A tyrosine on a helix of the target lay in the middle of the binding site, with arginines and a glutamate around it. The target was an excisionase-family DNA binding domain protein from Actinomycetes, or possibly one domain of it, and the binder was a helical minibinder of 76 residues.

Target sequence: MTAPPLPVDPYRHEDHAVGSALTRPARLLLTVEEAADRLSVGRTTLYGLIGAGQITSVRIGRLRRLRLADIEAYAASLPTDIHEEG

Starting binder sequence: SAAARTLRNVRDQLPYTRGVLEGGMNDRNEPQISIILDDLEDKVEELEEAGMSPAIVRRLRARIRRYRARVRAFRQ

Backbone model:
């Protein structure tokens, strides 16, 4: 069990213990594969969400990427009443 | 390997695309299929650059081209 404070500099964090859980995204822009993996859905499901306009994708040249913030916003927007099925 | 994973991803997405094409394109699934096909072409190009067999690359491109033609026919 560890709940350490944040004594370390987030800029120099590769040698330090986890101190800035809030600032540890792997990448700001993810591929479709990485985004689907992050949401725990299949690629085809994510393509459906993009096609329906429910998650925004961006282009860098021909490359399709998803902003981490948009993925997180989509996840945060999901209803929380899944337990009502029974 | 990365190339093997990319090839598996491509080969998984092609049957899904075929199923949508066979089941009927509509305004809701056409944007999804178009996006999938764009990304599949980019992945096949990556496989080619990574040294994937030319015969495999040619077969993948031919199938993708056939699917694009069917999407174009839907838009007409």
């Amino acid at each position: 069990m560890t709940a350490p404070p944040l004594p370390v500099d987030p800029y120099r964090h590769e040698d330090h213990a986890v101190g800035s859980a809030l600032t540890r995204p792997a990448r700001l822009l993810l591929t479709v594969e990485e985004a689907a993996d992050r949401l725990s859905v299949g690629r085809t499901t994510l393509y459906g969400l993009i096609g329906a306009g429910q998650i925004t994708s961006v282009r860098i040249g021909r490359l399709r990427r998803l902003r981490l913030a948009d993925i997180e916003a989509y996840a945060a927007s999901l209803p929380t009443d899944i337990h009502e099925e029974g | 390997s990365a190339a093997a994973r990319t090839l598996r991803n491509v080969r998984d997405q092609l049957p899904y695309t075929r199923g949508v094409l066979e089941g009927g394109m509509n305004d809701r699934n056409e944007p999804q299929i178009s996006i999938i096909l764009d990304d599949l072409e980019d992945k096949v190009e990556e496989l080619e650059e990574a040294g994937m067999s030319p015969a495999i690359v040619r077969r993948l491109r031919a199938r993708i081209r056939r699917y694009r033609a069917r999407v174009r026919a839907f838009r007409q």

All structures and outcomes here were predicted by computer, and none was tested in the laboratory.

In the starting model, Gln32, Ile35, Ile36 and Asp39 of the binder's second helix gathered around that tyrosine, target Tyr47, while the first helix reached it and target Arg43. Each candidate was made by mutating the running best, initially the starting binder, and was compared with it.

The first candidate carried p.Ile36His/p.Asp42Glu in the second helix. Binder Ile36 had rested against target Tyr47, while binder Asp42 had no lasting partner. The prediction was that the pair might render the binder less potent at binding the target, and it was dropped. The candidate could not be placed reliably on the target. A polar histidine may have suited the tyrosine ring less well than isoleucine, but the mutations were not tested separately.

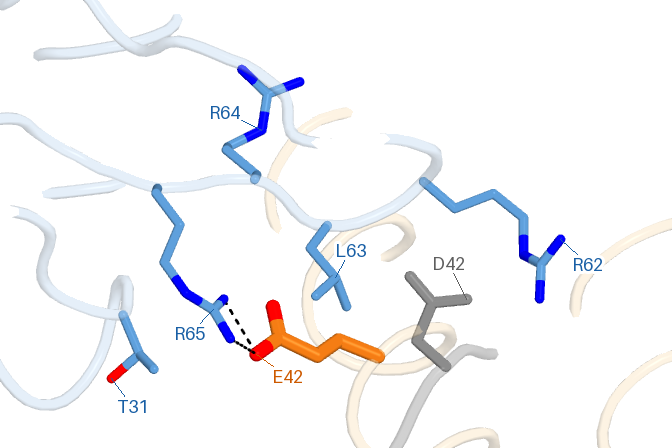
Close-up of p.Asp42Glu, with the old side chain in gray, the new one in orange, and target residues including Arg62, Leu63 and Arg64 in blue. These views use one predicted model apiece and draw its polar contacts as dashes; the text counts only contacts that most of the models share.

Next, p.Ile35Asp replaced a second-helix isoleucine that lay against target Tyr47, Ile50 and Arg64. When modeled, it appeared to impair binding severely and was discarded. No dependable binding geometry emerged. A carboxylate gives up its surrounding water at a high cost, so it was probably a poor match for this largely hydrophobic patch, even with an arginine nearby.

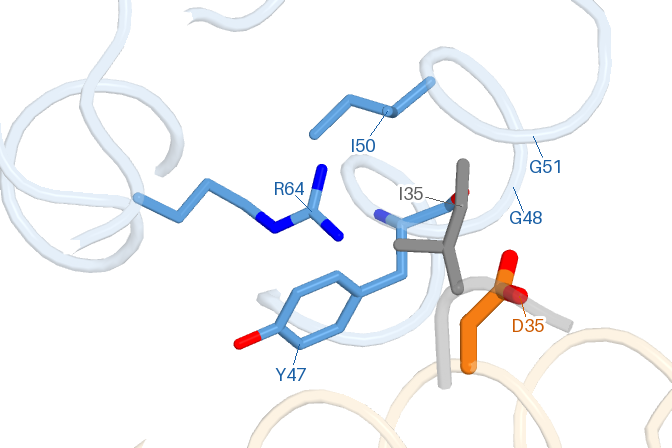
The p.Ile35Asp mutation among target Tyr47, Ile50 and Arg64.

The mutation p.Asp39Glu lengthened a second-helix side chain that both touched target Tyr47 and hydrogen-bonded to it. The binder ended up with worse predicted binding, so the aspartate stayed. The new placement was uncertain. Since the charge was unchanged, the likely difficulty was reach: an extra methylene can carry a carboxylate past its partner.

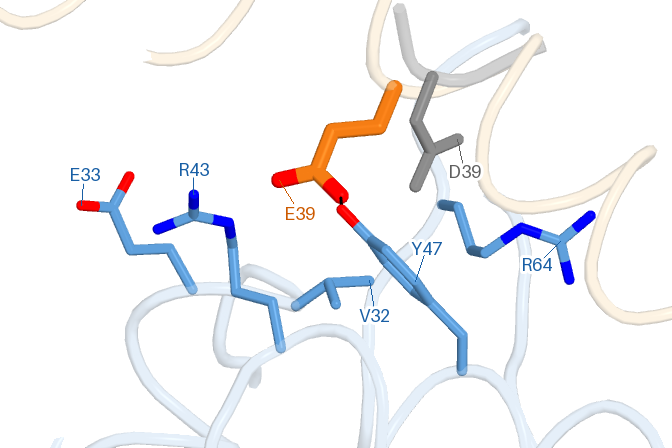
The p.Asp39Glu mutation with target Arg43, Tyr47 and Arg64.

In p.Gln13Asn/p.Ile35Lys, a first-helix glutamine touching target Tyr47 was shortened, and the isoleucine against target Tyr47, Ile50 and Arg64 became a lysine. Introducing the pair gave much looser predicted binding, and the starting binder remained the running best. The model offered no trustworthy contacts. Lysine may have brought an unwelcome charge to a hydrophobic patch beside an arginine, although the asparagine could also have contributed.

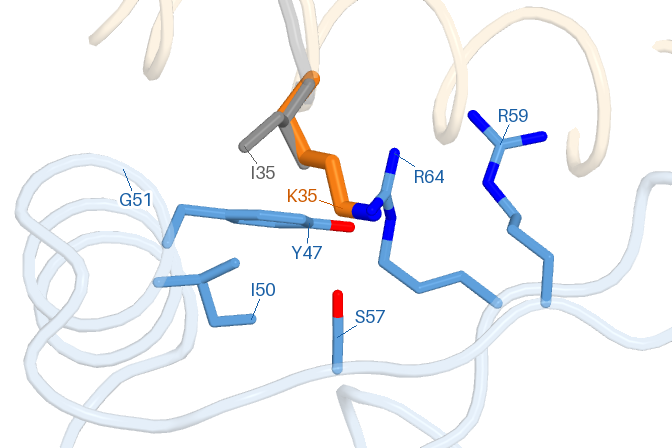
The p.Ile35Lys mutation, with the candidate overlaid on the earlier design's pose, near target Tyr47, Ile50, Arg59 and Arg64.

Farther along the second helix, p.Lys43Tyr replaced a lysine that lay against target Glu33 and formed a salt bridge with it. With this mutation, the binder was predicted to rank far above the running best, and it took that place. Binder Tyr43 hydrogen-bonded to target Tyr47, and the whole binder shifted. In its first helix, Arg5 now touched target Glu33, Asp12 paired with target Arg43, and Gln13 hydrogen-bonded to target Thr44. The salt bridge from binder Asp38 to target Arg59 disappeared. The gain probably reflected this reseating as well as the tyrosine's own bond.

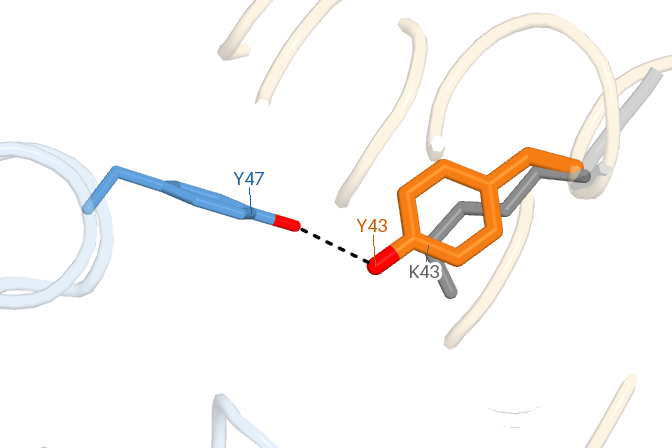
The p.Lys43Tyr mutation beside target Tyr47, with the old binder superimposed on the new pose.

The mutation p.Asp12Met then removed the first-helix acid that paired with target Arg43. Modeling suggested that the binder lost affinity, and the mutation was not kept. Methionine found no stable contact on the target, so the loss of charge pairing was the likely cause.

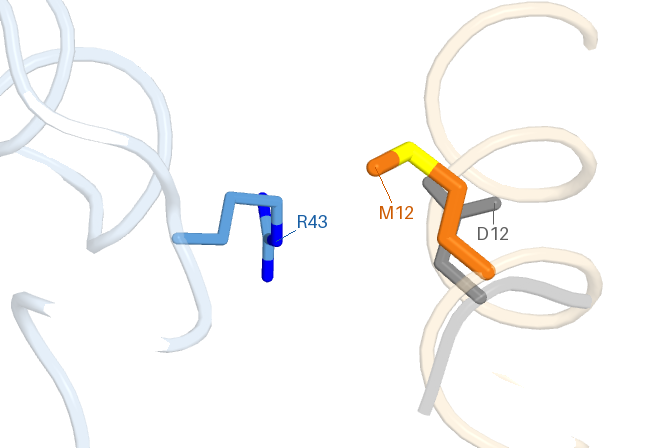
The p.Asp12Met mutation near target Arg43.

Also in the first helix, p.Gln13Asp/p.Tyr16Phe changed a glutamine that hydrogen-bonded to target Thr44 and touched target Tyr47, and a tyrosine that leaned on target Thr44. The model indicated that the pair might make the binder more potent, and this candidate became the running best. Binder Asp13 took over the salt bridge to target Arg43 from binder Asp12, while binder Phe16 stayed against target Thr44. Position 13 may have offered the acid a better approach to the arginine, but neither mutation could be credited alone.

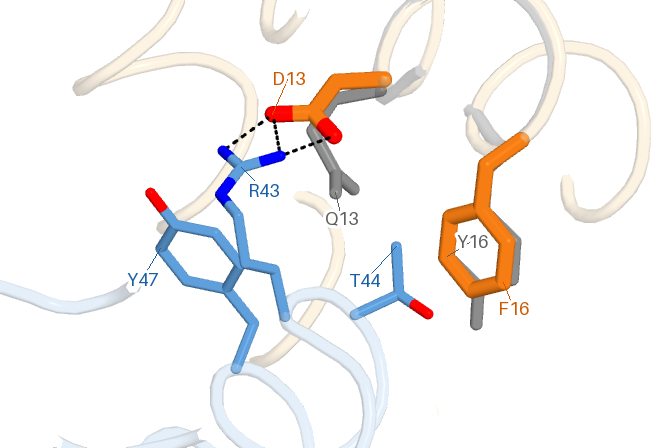
The p.Gln13Asp/p.Tyr16Phe mutations with target Arg43, Thr44 and Tyr47.

The candidate p.Asn9Tyr/p.Asp42Ser altered both contacting helices. Binder Asn9 had touched and hydrogen-bonded to target Arg43, and binder Asp42 by now paired with target Arg59 and lay against target Arg62. As modeled, the combination appeared to enhance binding, and it was carried forward. Binder Tyr9 spread across target Glu33 and Arg43, hydrogen-bonding to the glutamate, and binder Ser42 hydrogen-bonded to the backbone of target Arg62. Binder Arg8 replaced Arg5 as the salt-bridge partner of target Glu33, while binder Asp39 lost a salt bridge to target Arg59. The broad ring, the short serine's fit against a loop, or both could have helped.

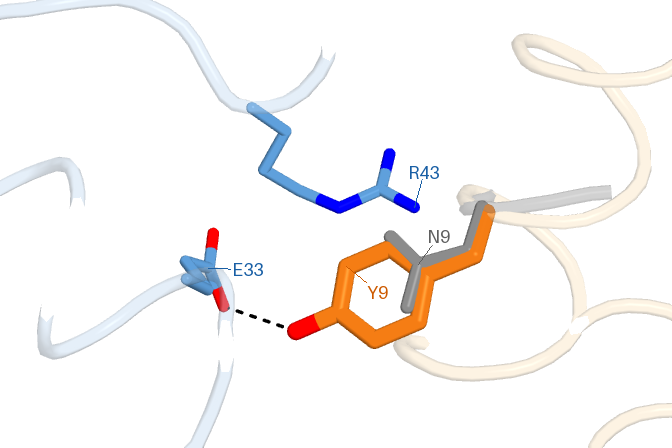
The p.Asn9Tyr mutation with target Glu33 and Arg43.

With p.Ile35Leu, an isomer replaced the isoleucine that met target Tyr47, Ile50 and Arg64. In the prediction, the binder ended up binding about as well as before, and the running best stood. Leucine still reached target Tyr47 and Ile50, though not Arg64, suggesting that the hydrophobic contacts mattered most here.

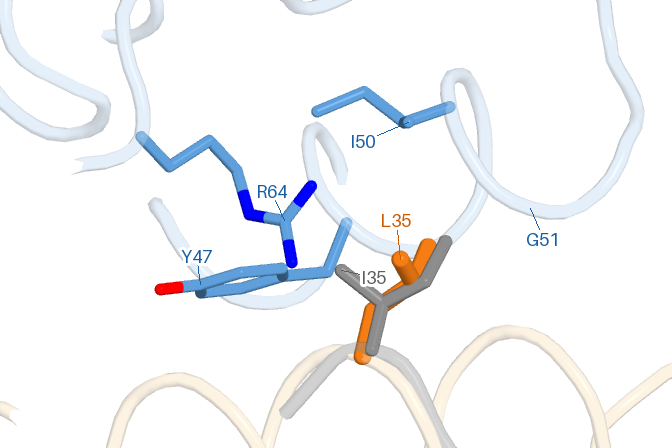
The p.Ile35Leu mutation among target Tyr47, Ile50 and Arg64.

The pair p.Ile35Thr/p.Ile36Gly changed that same isoleucine and its neighbor, both of which bore on target Tyr47. Introducing them produced far looser computed binding, and both were rejected. No reliable arrangement of the complex was found. Threonine is more polar than isoleucine, and glycine has no side chain and tends to destabilize helices, so lost packing and a less stable helix were both plausible causes.

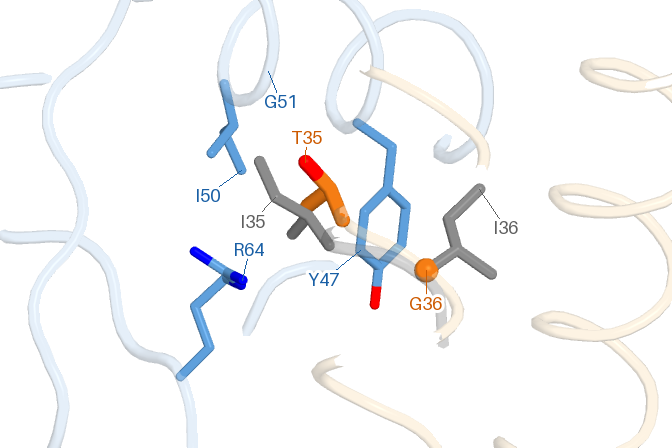
The p.Ile35Thr/p.Ile36Gly mutations near target Tyr47, Ile50 and Arg64.

Back in the first helix, p.Tyr9His/p.Phe16Met exchanged the tyrosine spanning target Glu33 and Arg43 and the phenylalanine on target Thr44. With these mutations, the binder was expected to rank below the running best, which was retained. Binder His9 touched and hydrogen-bonded to both target Glu33 and Arg43, and binder Met16 still met target Thr44. The contacts therefore did not explain the decline.

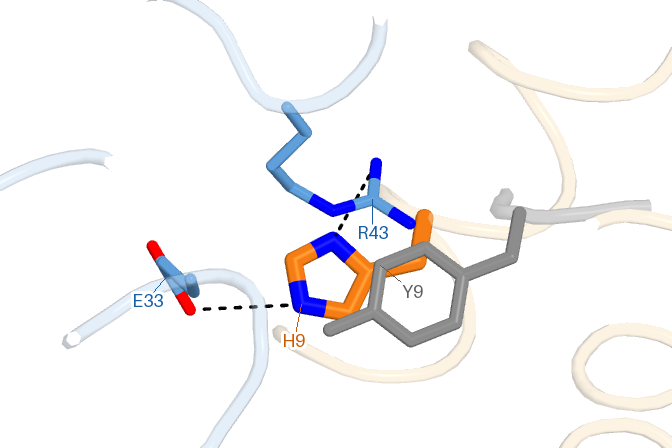
The p.Tyr9His mutation with target Glu33 and Arg43.

The candidate p.Asp39Glu/p.Tyr43Glu changed second-helix residues that each hydrogen-bonded to target Tyr47. Binder Asp39 also formed a salt bridge with target Arg64, and binder Tyr43 a hydrogen bond with target Arg43. Modeling suggested a large loss of affinity, and the pair was abandoned. Binder Glu39 kept the salt bridge and still touched target Tyr47, but without the hydrogen bond, while binder Glu43 had no consistent partner. Elsewhere, binder Tyr9 left target Glu33, binder Glu45 no longer rested on target Arg62, and binder Arg8 approached the like-charged target Arg43. New salt bridges from binder Asp38 to target Arg59 and Arg64 apparently could not compensate for this disrupted network.

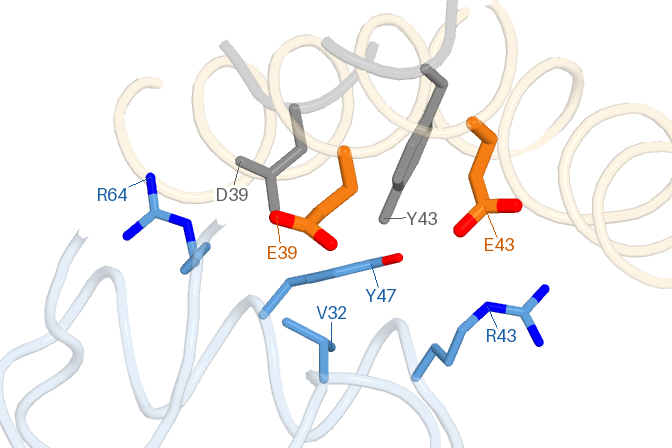
The p.Asp39Glu/p.Tyr43Glu mutations with target Arg43, Tyr47 and Arg64.

In p.Phe16Leu/p.Asp38Ser, the ring on target Thr44 was replaced along with a second-helix aspartate that only grazed target Arg59 and Arg64. The prediction was that this might leave the binder less potent, so neither mutation was adopted. Binder Leu16 remained on target Thr44 and binder Ser38 hydrogen-bonded to target Arg59, but binder Tyr43 lost its bond to target Arg43. That loss, the missing ring, or the removal of an acid near arginines could each have played a part.

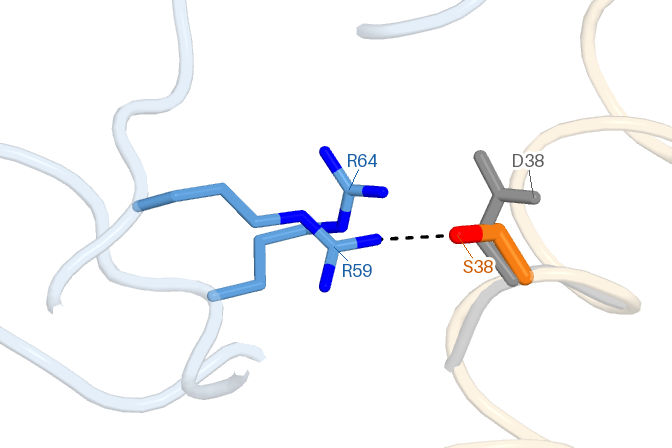
The p.Asp38Ser mutation near target Arg59 and Arg64.

The pair p.Ile35Val/p.Glu46Asp shortened the isoleucine against target Tyr47, Ile50 and Arg64, and a second-helix glutamate that just brushed target Leu63. In the model it appeared to leave binding essentially unaffected, and the running best was unchanged. Binder Val35, like leucine, held target Tyr47 and Ile50 without Arg64, and binder Asp46 formed a salt bridge with target Arg62. A smaller hydrophobic residue seemed acceptable, though the new bridge might have masked a cost.

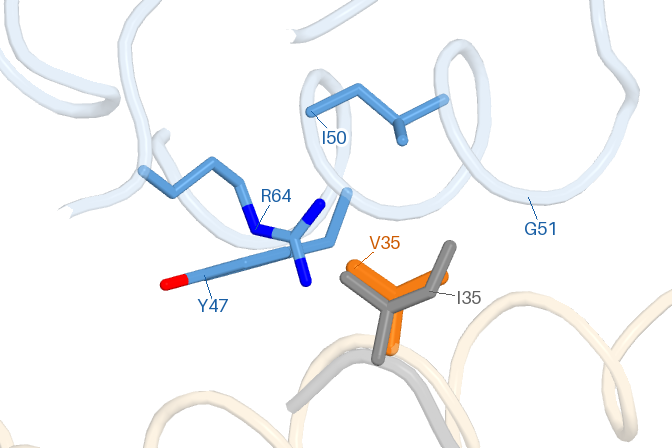
The p.Ile35Val mutation among target Tyr47, Ile50 and Arg64.

The mutation p.Asp39Trp put a bulky ring in place of the acid that hydrogen-bonded to target Tyr47 and paired with target Arg64. The binder ended up binding worse in the model, and the aspartate was kept. Binder Trp39 covered target Tyr47, Ile50, Ser57 and Arg64 but made neither polar interaction. Binder Asp12 gained a salt bridge to target Arg43 and binder Asp13 a hydrogen bond to target Tyr47, whereas binder Ile35 lost touch with target Arg64 and binder Tyr43 lost its bond to target Arg43. Together with the glutamate result, this suggested that the position needed both the charge and the short reach of aspartate.

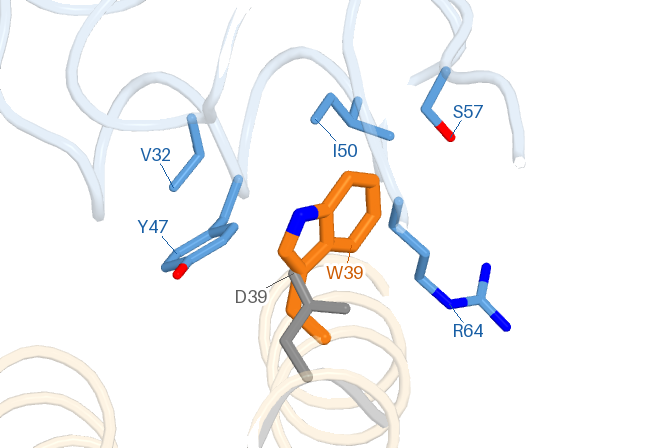
The p.Asp39Trp mutation with target Tyr47, Ile50, Ser57 and Arg64.

The candidate p.Phe16Ser/p.Pro31Leu replaced the phenylalanine on target Thr44 and a second-helix proline lying against target Gly51. Introducing both led to much looser predicted binding, and they were set aside. Binder Ser16 hydrogen-bonded to target Thr44 through side chain and backbone, and binder Leu31 still touched target Gly51. However, binder Tyr9 came away from target Glu33, and binder Tyr43 lost its bond to target Tyr47. The ring or the proline may have helped seat the binder for those more distant contacts.

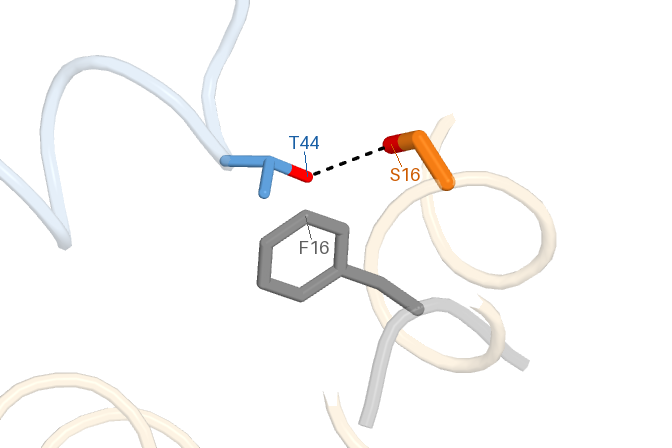
The p.Phe16Ser mutation beside target Thr44, with the old binder superimposed on the new pose.

The best design overall was the eighth candidate, which had accumulated p.Asn9Tyr/p.Gln13Asp/p.Tyr16Phe/p.Asp42Ser/p.Lys43Tyr. It was predicted to bind far better than the starting binder, and its interface was modeled with confidence.

Final binder sequence: SAAARTLRYVRDDLPFTRGVLEGGMNDRNEPQISIILDDLESYVEELEEAGMSPAIVRRLRARIRRYRARVRAFRQ

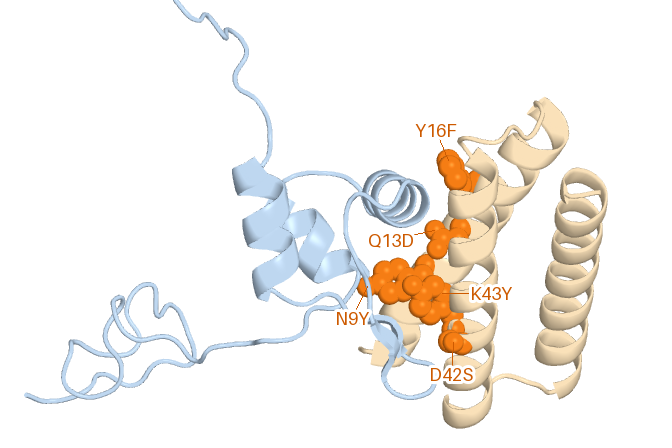
The whole final complex, with the target in pale blue, the binder in pale orange, and side chains that differ from the start as orange spheres.

The predictions favored a binder that surrounded target Tyr47 with both hydrophobic and polar partners. In the binder's second helix, that meant an aliphatic residue at 35, a short acid at 39 that also paired with target Arg64, and a hydrogen-bonding tyrosine at 43, supported by Pro31, Gln32 and Ile36. Binder Ser42 and Glu45 engaged the loop at target Arg62. In the first helix, the favored design had Arg8 and Tyr9 at target Glu33, an acid at 13 facing target Arg43, and an aromatic ring at 16 over target Thr44, although binder positions 9, 13, 16 and 42 were only ever changed in pairs.

The predictions disfavored charge at binder position 35, a longer or bulkier residue at 39, and removal of the acid serving target Arg43. On the less certain evidence of paired mutations, they also argued against giving up the binder's Ile36 or its aromatic rings at 16 and 43.